Biochemist: This site asks a binder to do two things at once. Exposed aromatic and greasy side chains need to be covered by something that fits them, while lysines close by call for opposite charge. The target is a bacterial nitroreductase domain-containing protein, and the binder is a 91-residue helical miniprotein. Both the structures and the verdicts here come from a prediction model's view of the interface; nothing has been measured in a lab.
Target sequence: MKFPALTVQEAIEKRRSTKDFSDAPIEEGMLDEILRLTVAAPSSWNLQPWRVVVIESTEDREKLHQACFKQRQVLEAPATLVFAVDHQAWKDDMEAVIEEARSRDAWPESYCDIARKVIPGGQNALDKAGLIREYAIKDAMIAATHAVLAATSMGLKTTFMNGWMEPAVKEVIGAADRNEIAIAVLVCLGNAAEVLPNPGRLPSDHTVFRHRLG
Starting binder: MSRRSRAQFIWNMTSNVRFMGSLMAAQLGKAQDELQDLLDSGDDSDDTLEEIAELEAEIAQLLDDLEDVDEFLEDMEELYEELERDDDDDR

Modelled complex:
Amino acid sequence: MKFPALTVQEAIEKRRSTKDFSDAPIEEGMLDEILRLTVAAPSSWNLQPWRVVVIESTEDREKLHQACFKQRQVLEAPATLVFAVDHQAWKDDMEAVIEEARSRDAWPESYCDIARKVIPGGQNALDKAGLIREYAIKDAMIAATHAVLAATSMGLKTTFMNGWMEPAVKEVIGAADRNEIAIAVLVCLGNAAEVLPNPGRLPSDHTVFRHRLG
Amino acid sequence: MSRRSRAQFIWNMTSNVRFMGSLMAAQLGKAQDELQDLLDSGDDSDDTLEEIAELEAEIAQLLDDLEDVDEFLEDMEELYEELERDDDDDR
């Protein structure tokens, strides 16, 4: 079912990090709609390396809370999205990605053919250079931003989280000892009782440059 | 679809392939250097011989794939030039 939604500009302007979540549950079906919009995010070669794990149960929220230095929002939010990546996912997923793009007439046959060579070659080269985690995490952060803006547009409050012990988070989500799995970010979702002030941003000429980095 | 839009689409495809090809070429050079170092060491232990075989297989695969990259880029360059030429030849 569709939910009332802000425009993209309104969602961007309204989005605030919120750490004091109320007991109010997320409306039925709303999380599913947020997740649908989350996985519509772009990725390098459309490889979609994210693995989004939804944590809702009291037991798993308590475990995740311990893995996140006991940050209260992990315990108090009714849902937390763990944005993991599988930086080896291309090995299993590449052919399905290419075939979907071909069947939709999005990629010409010659591009599909060369993709079968350059995706393995490029991903293996990134891996040997120590960069494959970084490239996969960049894609997952795009998906996480989709999630936060979608949630905000539907009236939920969110927070991006840092501050976790990666081995502990991986144990919570069932990925212990899987070296191909990295944690990009956590996103807590819910309703909030309080509005916190906007801390502001640096002047735009400090972070936005034309033609040359300043 | 306009001819300019088709040319831009082709250019974008070649750019993505060029980037991946540059990563593969850098790894080829690194693998060739590593192979040469092992060969120069004179170490003929079973572990070193296995490493040599693995590097040789990697190098062969990269060379083969980079040849296909070059062919793709040549084909796309010809198509891009054809679309740009027709745009310029409206005399």
């Amino acid at each position: 079912m569709k939910f009332p939604a802000l425009t993209v500009q309104e969602a961007i302007e309204k989005r605030r990090s919120t750490k004091d979540f109320s007991d109010a549950p997320i409306e039925e079906g709303m999380l599913d709609e947020i997740l649908r919009l989350t996985v519509a995010a772009p990725s390098s070669w459309n490889l979609q390396p994210w693995r989004v794990v939804v944590i809702e149960s009291t037991e798993d929220r308590e475990k995740l809370h311990q893995a996140c230095f006991k940050q209260r929002q992990v315990l108090e939010a009714p849902a937390t999205l763990v944005f993991a990546v599988d930086h080896q996912a291309w090995k299993d997923d590449m052919e399905a990605v290419i075939e979907e793009a071909r069947s939709r007439d999005a990629w010409p046959e010659s591009y599909c053919d060369i993709a079968r060579k350059v995706i393995p070659g490029g991903q293996n080269a990134l891996d040997k250079a120590g960069l494959i985690r970084e490239y996969a995490i960049k894609d997952a952060m795009i998906a996480a931003t989709h999630a936060v803006l979608a949630a905000t547009s539907m009236g939920l409050k969110t927070t991006f989280m840092n501050g976790w012990m990666e081995p502990a988070v991986k144990e919570v989500i069932g990925a212990a000892d899987r070296n191909e799995i990295a944690i990009a970010v956590l996103v807590c979702l819910g309703n909030a009782a309080e509005v916190l002030p906007n801390p502001g941003r640096l002047p735009s000429d400090h972070t936005v440059f034309r033609h040359r980095l300043g | 679809m306009s001819r300019r839009s088709r040319a831009q689409f082709i250019w974008n495809m070649t750019s993505n392939v060029r980037f991946m090809g540059s990563l593969m070429a850098a790894q080829l050079g690194k693998a060739q250097d590593e192979l040469q170092d092992l060969l120069d060491s004179g170490d003929d232990s079973d572990d070193t011989l296995e490493e040599i075989a693995e590097l040789e297989a990697e190098i062969a695969q990269l060379l083969d794939d980079l040849e296909d990259v070059d062919e793709f880029l040549e084909d796309m360059e010809e198509l891009y030039e054809e679309l740009e030429r027709d745009d310029d030849d409206d005399r």
What does the starting interface look like?

Structural biologist: Two binder helices do the work. On helix 1, F9 and M13 cover target P108, with M13 also reaching Y111. N16 lies against W45 and hydrogen-bonds to Y111, and V17 and M20 continue over W45, I114, V118 and G122. Further along, L23 meets L126, M24 meets V118 and G121, and Q27 meets A125 and K128. Helix 2 brings acids to the lysines, E58 to K128 and both D65 and D68 to K117, while its F72 covers S110, Y111 and I114.

Biochemist: The first variant has three swaps on helix 2: E58→Q, F72→L and M76→R. How does it fare?

Structural biologist: Predicted binding is greatly reduced, so the starting design stays the baseline. The model no longer places this binder with confidence, so there are no new contacts to compare. What is at stake is E58's salt bridge with K128 and F72's cover over S110, Y111 and I114; M76 only grazes S110. Losing the aromatic ring may matter, but the three swaps can't be separated.

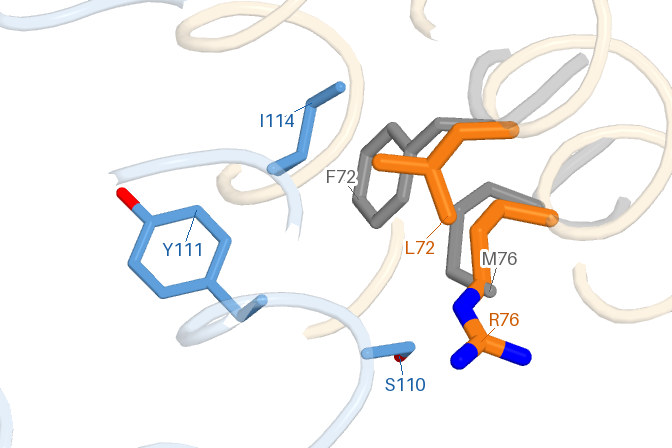
Close-up of F72→L and M76→R laid onto the earlier design's pose, with the old side chains gray, the new ones orange, and target residues S110, Y111 and I114 blue. The close-ups each come from a single predicted structure, whose polar contacts are dashed; the text counts only contacts that most of the models share.

Biochemist: Next, on helix 1: M13→H with Q27→R.

Structural biologist: Predicted binding is improved, and this variant becomes the baseline. H13 keeps its contact with Y111 but gives up P108. R27 still lies over A125 and K128, although it sets a positive charge near a lysine, and E58 loses its salt bridge with K128. At the chain's start, M1 now touches D105 and A106, and its backbone hydrogen-bonds to D105. Those new contacts may outweigh the losses, but the gain belongs to the pair.

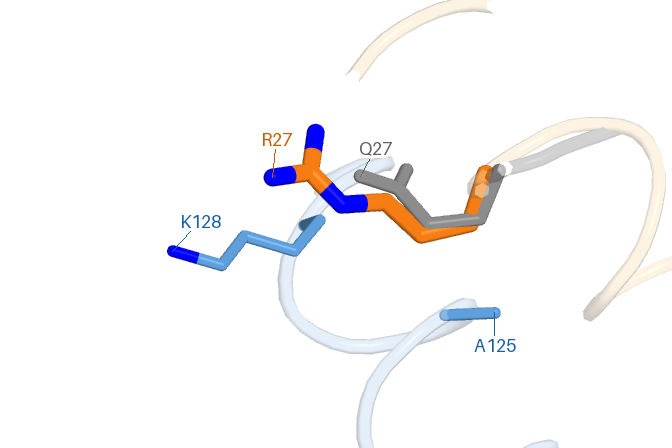
Close-up of Q27→R beside target residues A125 and K128.

Biochemist: On that new baseline, F9→Y, E58→D and F72→V go in together.

Structural biologist: This one is computed to be strongly unfavorable, and the baseline stands. Again the binder has no reliable placement. Before the swaps, F9 covers W107, P108 and Y111, E58 sits only at the edge of K128, and F72 holds its usual three residues. Valine is smaller than phenylalanine and has no ring, which could leave the surface around Y111 poorly covered. The tyrosine and the shorter acid may share the blame.

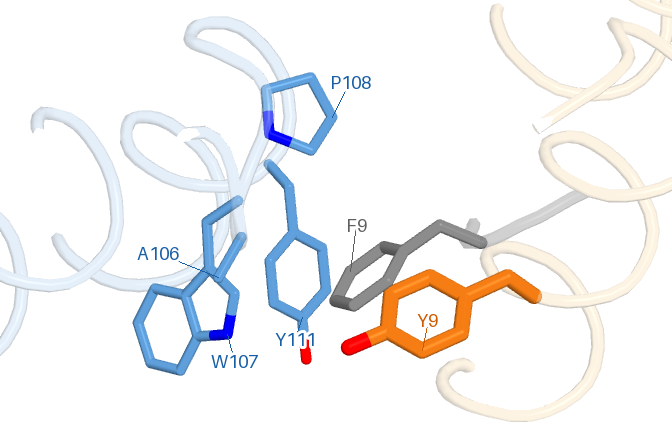
Close-up of F9→Y with target residues A106, W107, P108 and Y111.

Biochemist: What about V17→A plus M20→W, neighbors on helix 1?

Structural biologist: The pair is predicted to be very harmful, so nothing carries forward. A17 loses I114 and keeps only a faint touch on W45. W20 holds W45, V118 and G122 and adds L126, but drops I119. V69 picks up I114, while M1 loses D105 and A106. Alanine is probably too small to fill valine's place, though the contacts don't show how much of the damage is the tryptophan's.

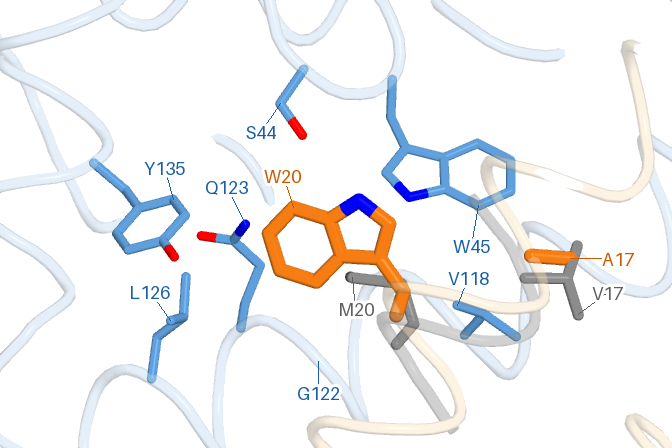
Close-up of V17→A and M20→W with target residues S44, W45, V118, G122, Q123, L126 and Y135.

Biochemist: Then F19→E and M24→L, same baseline.

Structural biologist: Predicted binding drops heavily, and the baseline is kept. F19 rests on Y135, and E19 scarcely meets it. L24 keeps G121 but loses V118. The surroundings shift too: M20 lets go of I119 and G122, L23 gains G122, and contact with K117 passes from D65 to D68. A charged side chain is a poor replacement for a ring against Y135, which may be part of the cost.

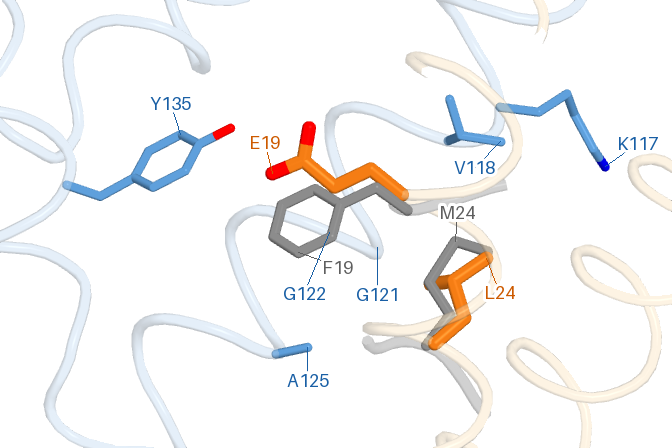
Close-up of F19→E and M24→L with target residues K117, V118, G121, G122, A125 and Y135.

Biochemist: Helix 2 again: D65→W and F72→L.

Structural biologist: Computed to be strongly unfavorable; the baseline doesn't move. W65 covers K117, P120 and G121, so it touches more of the target than D65 does, but the salt bridge with K117 is gone. L72 keeps only I114, losing S110 and Y111. On helix 1, N16 loses its hydrogen bond to Y111 and V17 loses I114. The likeliest reading is that extra surface doesn't repay the lost charge and ring, with the split between them unknown.

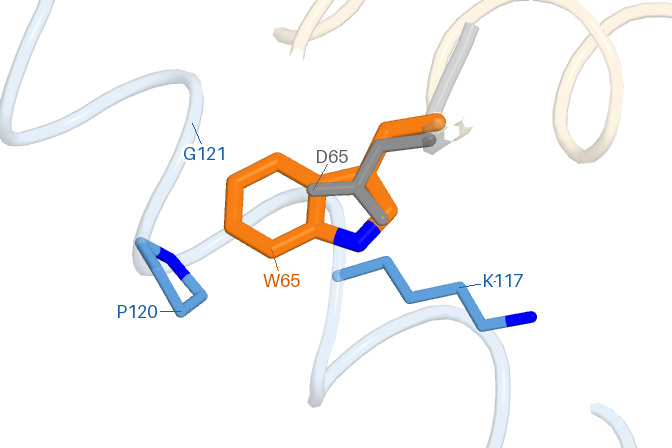
Close-up of D65→W with target residues K117, P120 and G121.

Biochemist: Position 17 returns, this time as V17→W, alongside L23→Y.

Structural biologist: Predicted binding is far weaker, and the baseline remains. The model can't settle on a placement. V17 normally sits against W45 and I114, and L23 against L126. With alanine also in a failing pair, valine's middling size may be what suits position 17, but L23→Y could be responsible here.

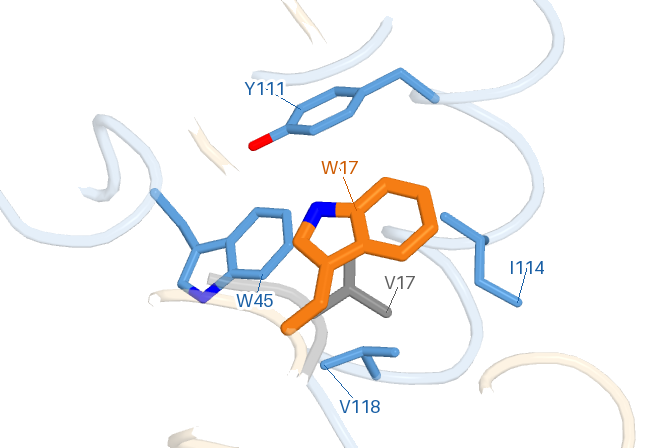
Close-up of V17→W with target residues W45, Y111, I114 and V118.

Biochemist: How about one swap on each helix, I10→L and D68→L?

Structural biologist: Predicted binding is unchanged, so the baseline is retained. L10 keeps P108 and adds Y111. L68 gives up the salt bridge with K117 but still lies against that lysine. D65 loses its own salt bridge, and F72 loses Y111. Greasy contact with the lysine's long chain may make up for some of the missing charge.

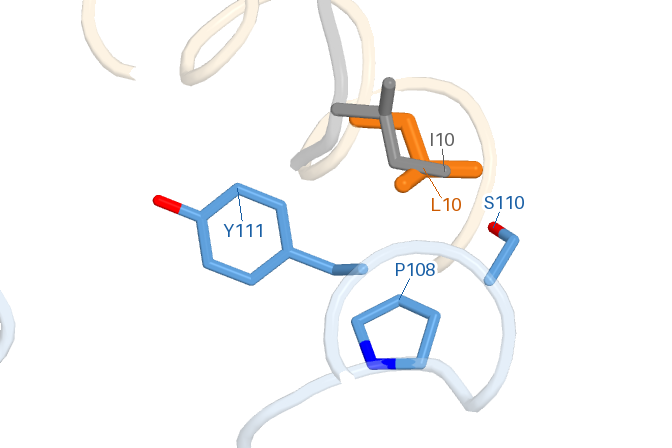
Close-up of I10→L with target residues P108, S110 and Y111.

Biochemist: Now S5→G, F9→R and M76→Q, still on the baseline with H13 and R27.

Structural biologist: Predicted binding is improved, and all three swaps carry forward into a new baseline. R9 gives up W107 and Y111 but keeps P108, and its side chain hydrogen-bonds to the backbone of D105. M1 loses its contacts with D105 and A106. G5 meets nothing on the target, and Q76 only brushes S110. The arginine's new hydrogen bond is the most visible gain, though the credit is formally shared.

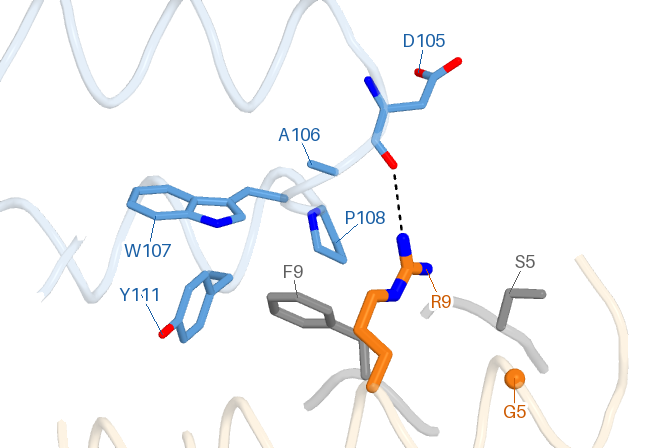
Close-up of S5→G and F9→R with target residues D105, A106, W107, P108 and Y111.

Biochemist: From this new baseline, E51→Y, F72→Y and E82→A.

Structural biologist: The change is predicted to be harmless but no better, so the baseline holds. Y72 covers S110, Y111 and I114 just as F72 does. Positions 51 and 82 don't meet the target before or after. Tyrosine keeps the aromatic ring, which probably explains why this swap is tolerated.

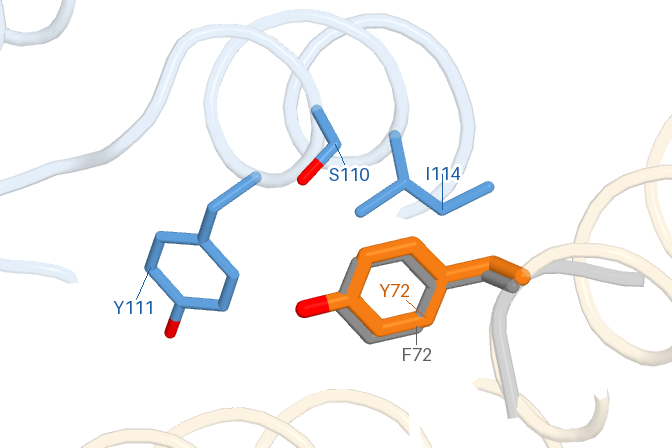
Close-up of F72→Y with target residues S110, Y111 and I114.

Biochemist: And T48→D, E74→A and L79→E?

Structural biologist: No real change in predicted binding, and the baseline stays. None of the three positions touches the target with either side chain, which fits the flat result.

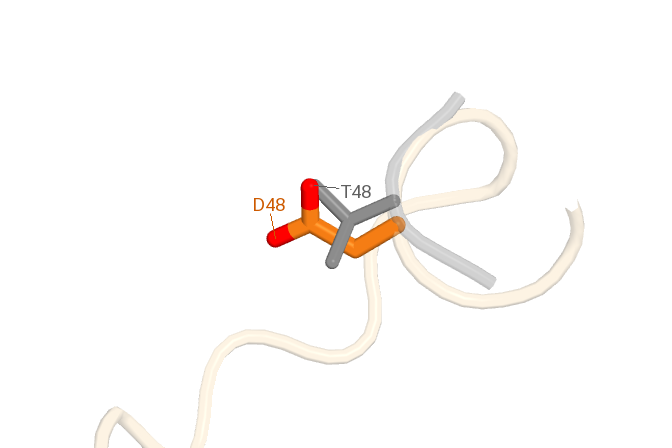
Close-up of T48→D, where no target residue is close enough to be drawn.

Biochemist: S2→T and L73→K come next.

Structural biologist: Predicted binding is level with the baseline, which is kept. S2 lies in the loop before helix 1 and L73 on helix 2, and neither meets the target before or after its swap.

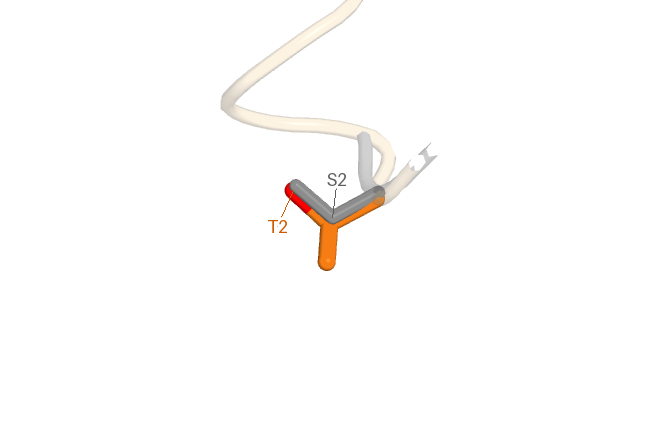
Close-up of S2→T, where no target residue is close enough to be drawn.

Biochemist: What do N16→F, M24→T and V69→W do together?

Structural biologist: They are predicted to be very harmful, and the baseline is unchanged. The binder's placement becomes unreliable. The baseline has N16 against W45 and hydrogen-bonded to Y111, M24 over V118 and G121, and V69 just reaching I114 and V118. Phenylalanine's side chain can't form N16's hydrogen bond, which may be one cause among three.

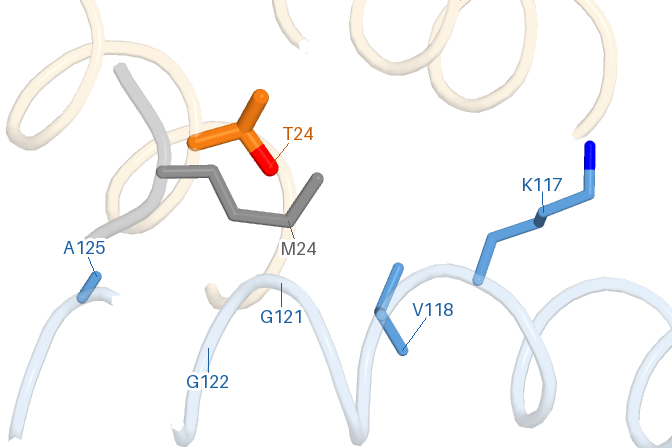
Close-up of M24→T laid onto the earlier design's pose, with target residues K117, V118, G121, G122 and A125.

Biochemist: Next, F19→L, E58→Q and F72→Q.

Structural biologist: Computed to be strongly unfavorable, so the baseline persists. No trustworthy pose emerges. F19 and E58 make only slight contact, with Y135 and K128, whereas F72 has its full set of neighbors. A polar, ringless glutamine is a doubtful stand-in there, though the other two swaps can't be cleared.

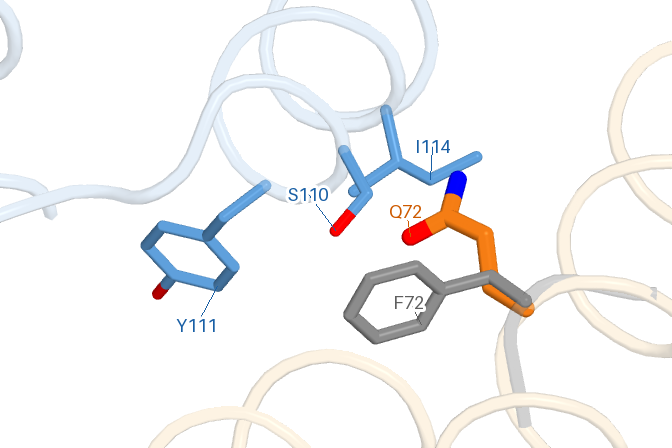
Close-up of F72→Q laid onto the earlier design's pose, with target residues S110, Y111 and I114.

Biochemist: R27→T, D68→M and F72→S?

Structural biologist: Predicted binding falls sharply, and the baseline stays put. Here too the model gives no dependable placement. At risk are R27's contact with A125 and K128, D68's salt bridge with K117, and F72's cover over S110, Y111 and I114. Serine is small and polar, so a lost ring is again a reasonable suspect, but not a proven one.

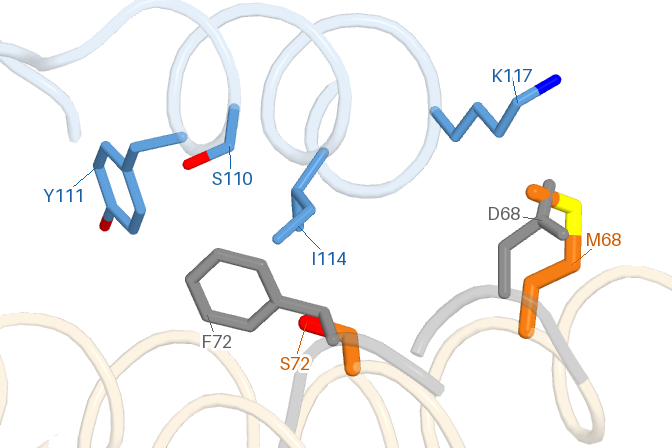
Close-up of D68→M and F72→S with target residues S110, Y111, I114 and K117.

Biochemist: Two charge changes now, H13→K and D65→N.

Structural biologist: The pair is predicted to be very harmful; the baseline is kept. K13 stays on Y111 and hydrogen-bonds to the backbone of A106, but loses W107 and P108. R9 loses both D105 and P108. N65 still touches K117 without the salt bridge. Asparagine is neutral, so the missing charge opposite K117 may hurt, but the lysine at 13 could matter as much.

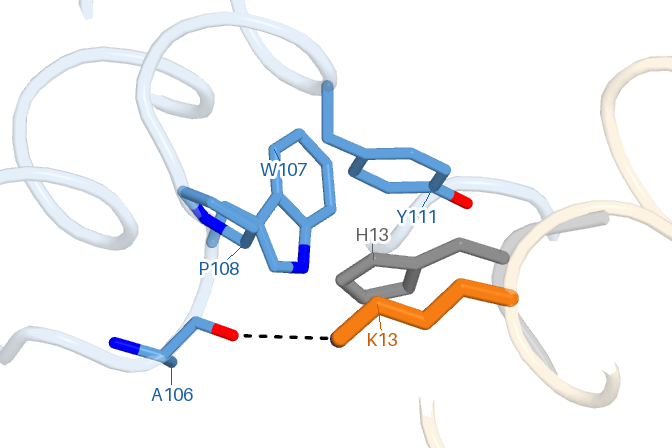
Close-up of H13→K with target residues A106, W107, P108 and Y111.

Biochemist: And H13→M with F72→W?

Structural biologist: Predicted binding is unchanged, so the baseline is not replaced. M13 keeps P108 and Y111 but loses W107. W72 covers the same three residues as F72 and adds hydrogen bonds to S110, including its backbone. V69 also gains I114. Another aromatic is tolerated at 72, yet the added hydrogen bonds bring no predicted gain.

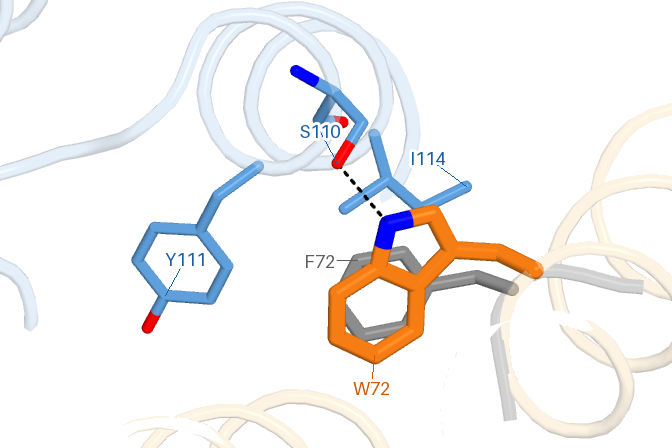
Close-up of F72→W with target residues S110, Y111 and I114.

Biochemist: Which design is best overall, then?

Structural biologist: The baseline set by S5→G, F9→R and M76→Q, which also carries M13→H and Q27→R. Its predicted binding is far better than the starting design's.
Final binder: MSRRGRAQRIWNHTSNVRFMGSLMAARLGKAQDELQDLLDSGDDSDDTLEEIAELEAEIAQLLDDLEDVDEFLEDQEELYEELERDDDDDR

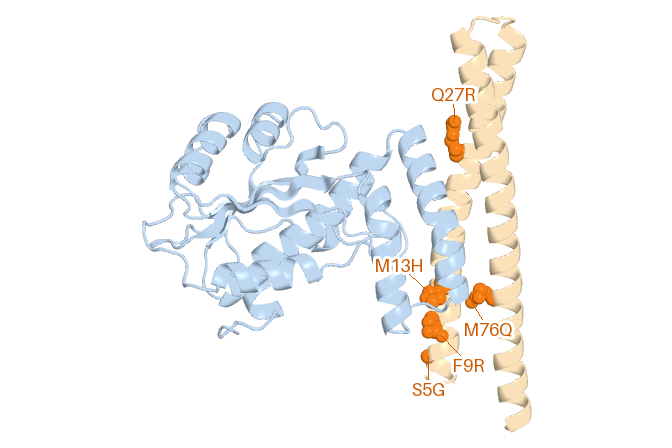
The whole final complex, target pale blue and binder pale orange, with the side chains that differ from the start shown as orange spheres.

Biochemist: What does this target want from a binder?

Structural biologist: The predictions favor an aromatic at 72, over S110, Y111 and I114. Phenylalanine, tyrosine and tryptophan all hold up, while every variant with leucine, valine, glutamine or serine there fails, always in company with other swaps.

On helix 1, they favor keeping V17, M20, L23 and M24 as the greasy strip over W45, I114, V118, G121 and L126. Every variant that alters one of them does much worse, though never through a single swap. N16, with its hydrogen bond to Y111, is also best left alone on the same shared evidence.

Near D105 and P108, arginine at 9 looks useful. Position 13 accepts histidine or methionine, while lysine appears only in a failing pair. R27 belongs to an improved pair despite facing K128, so its own value is unsettled.

For K117, keep the acid at 65: both variants that lose it fare badly, again with partners. The acid at 68 seems less critical, since leucine there is harmless alongside I10→L. Swaps at 2, 48, 51, 73, 74, 79 and 82, away from the target, offer little to gain. What to avoid is trading the ring at 72, the greasy strip or the charge at 65 for mere extra contact.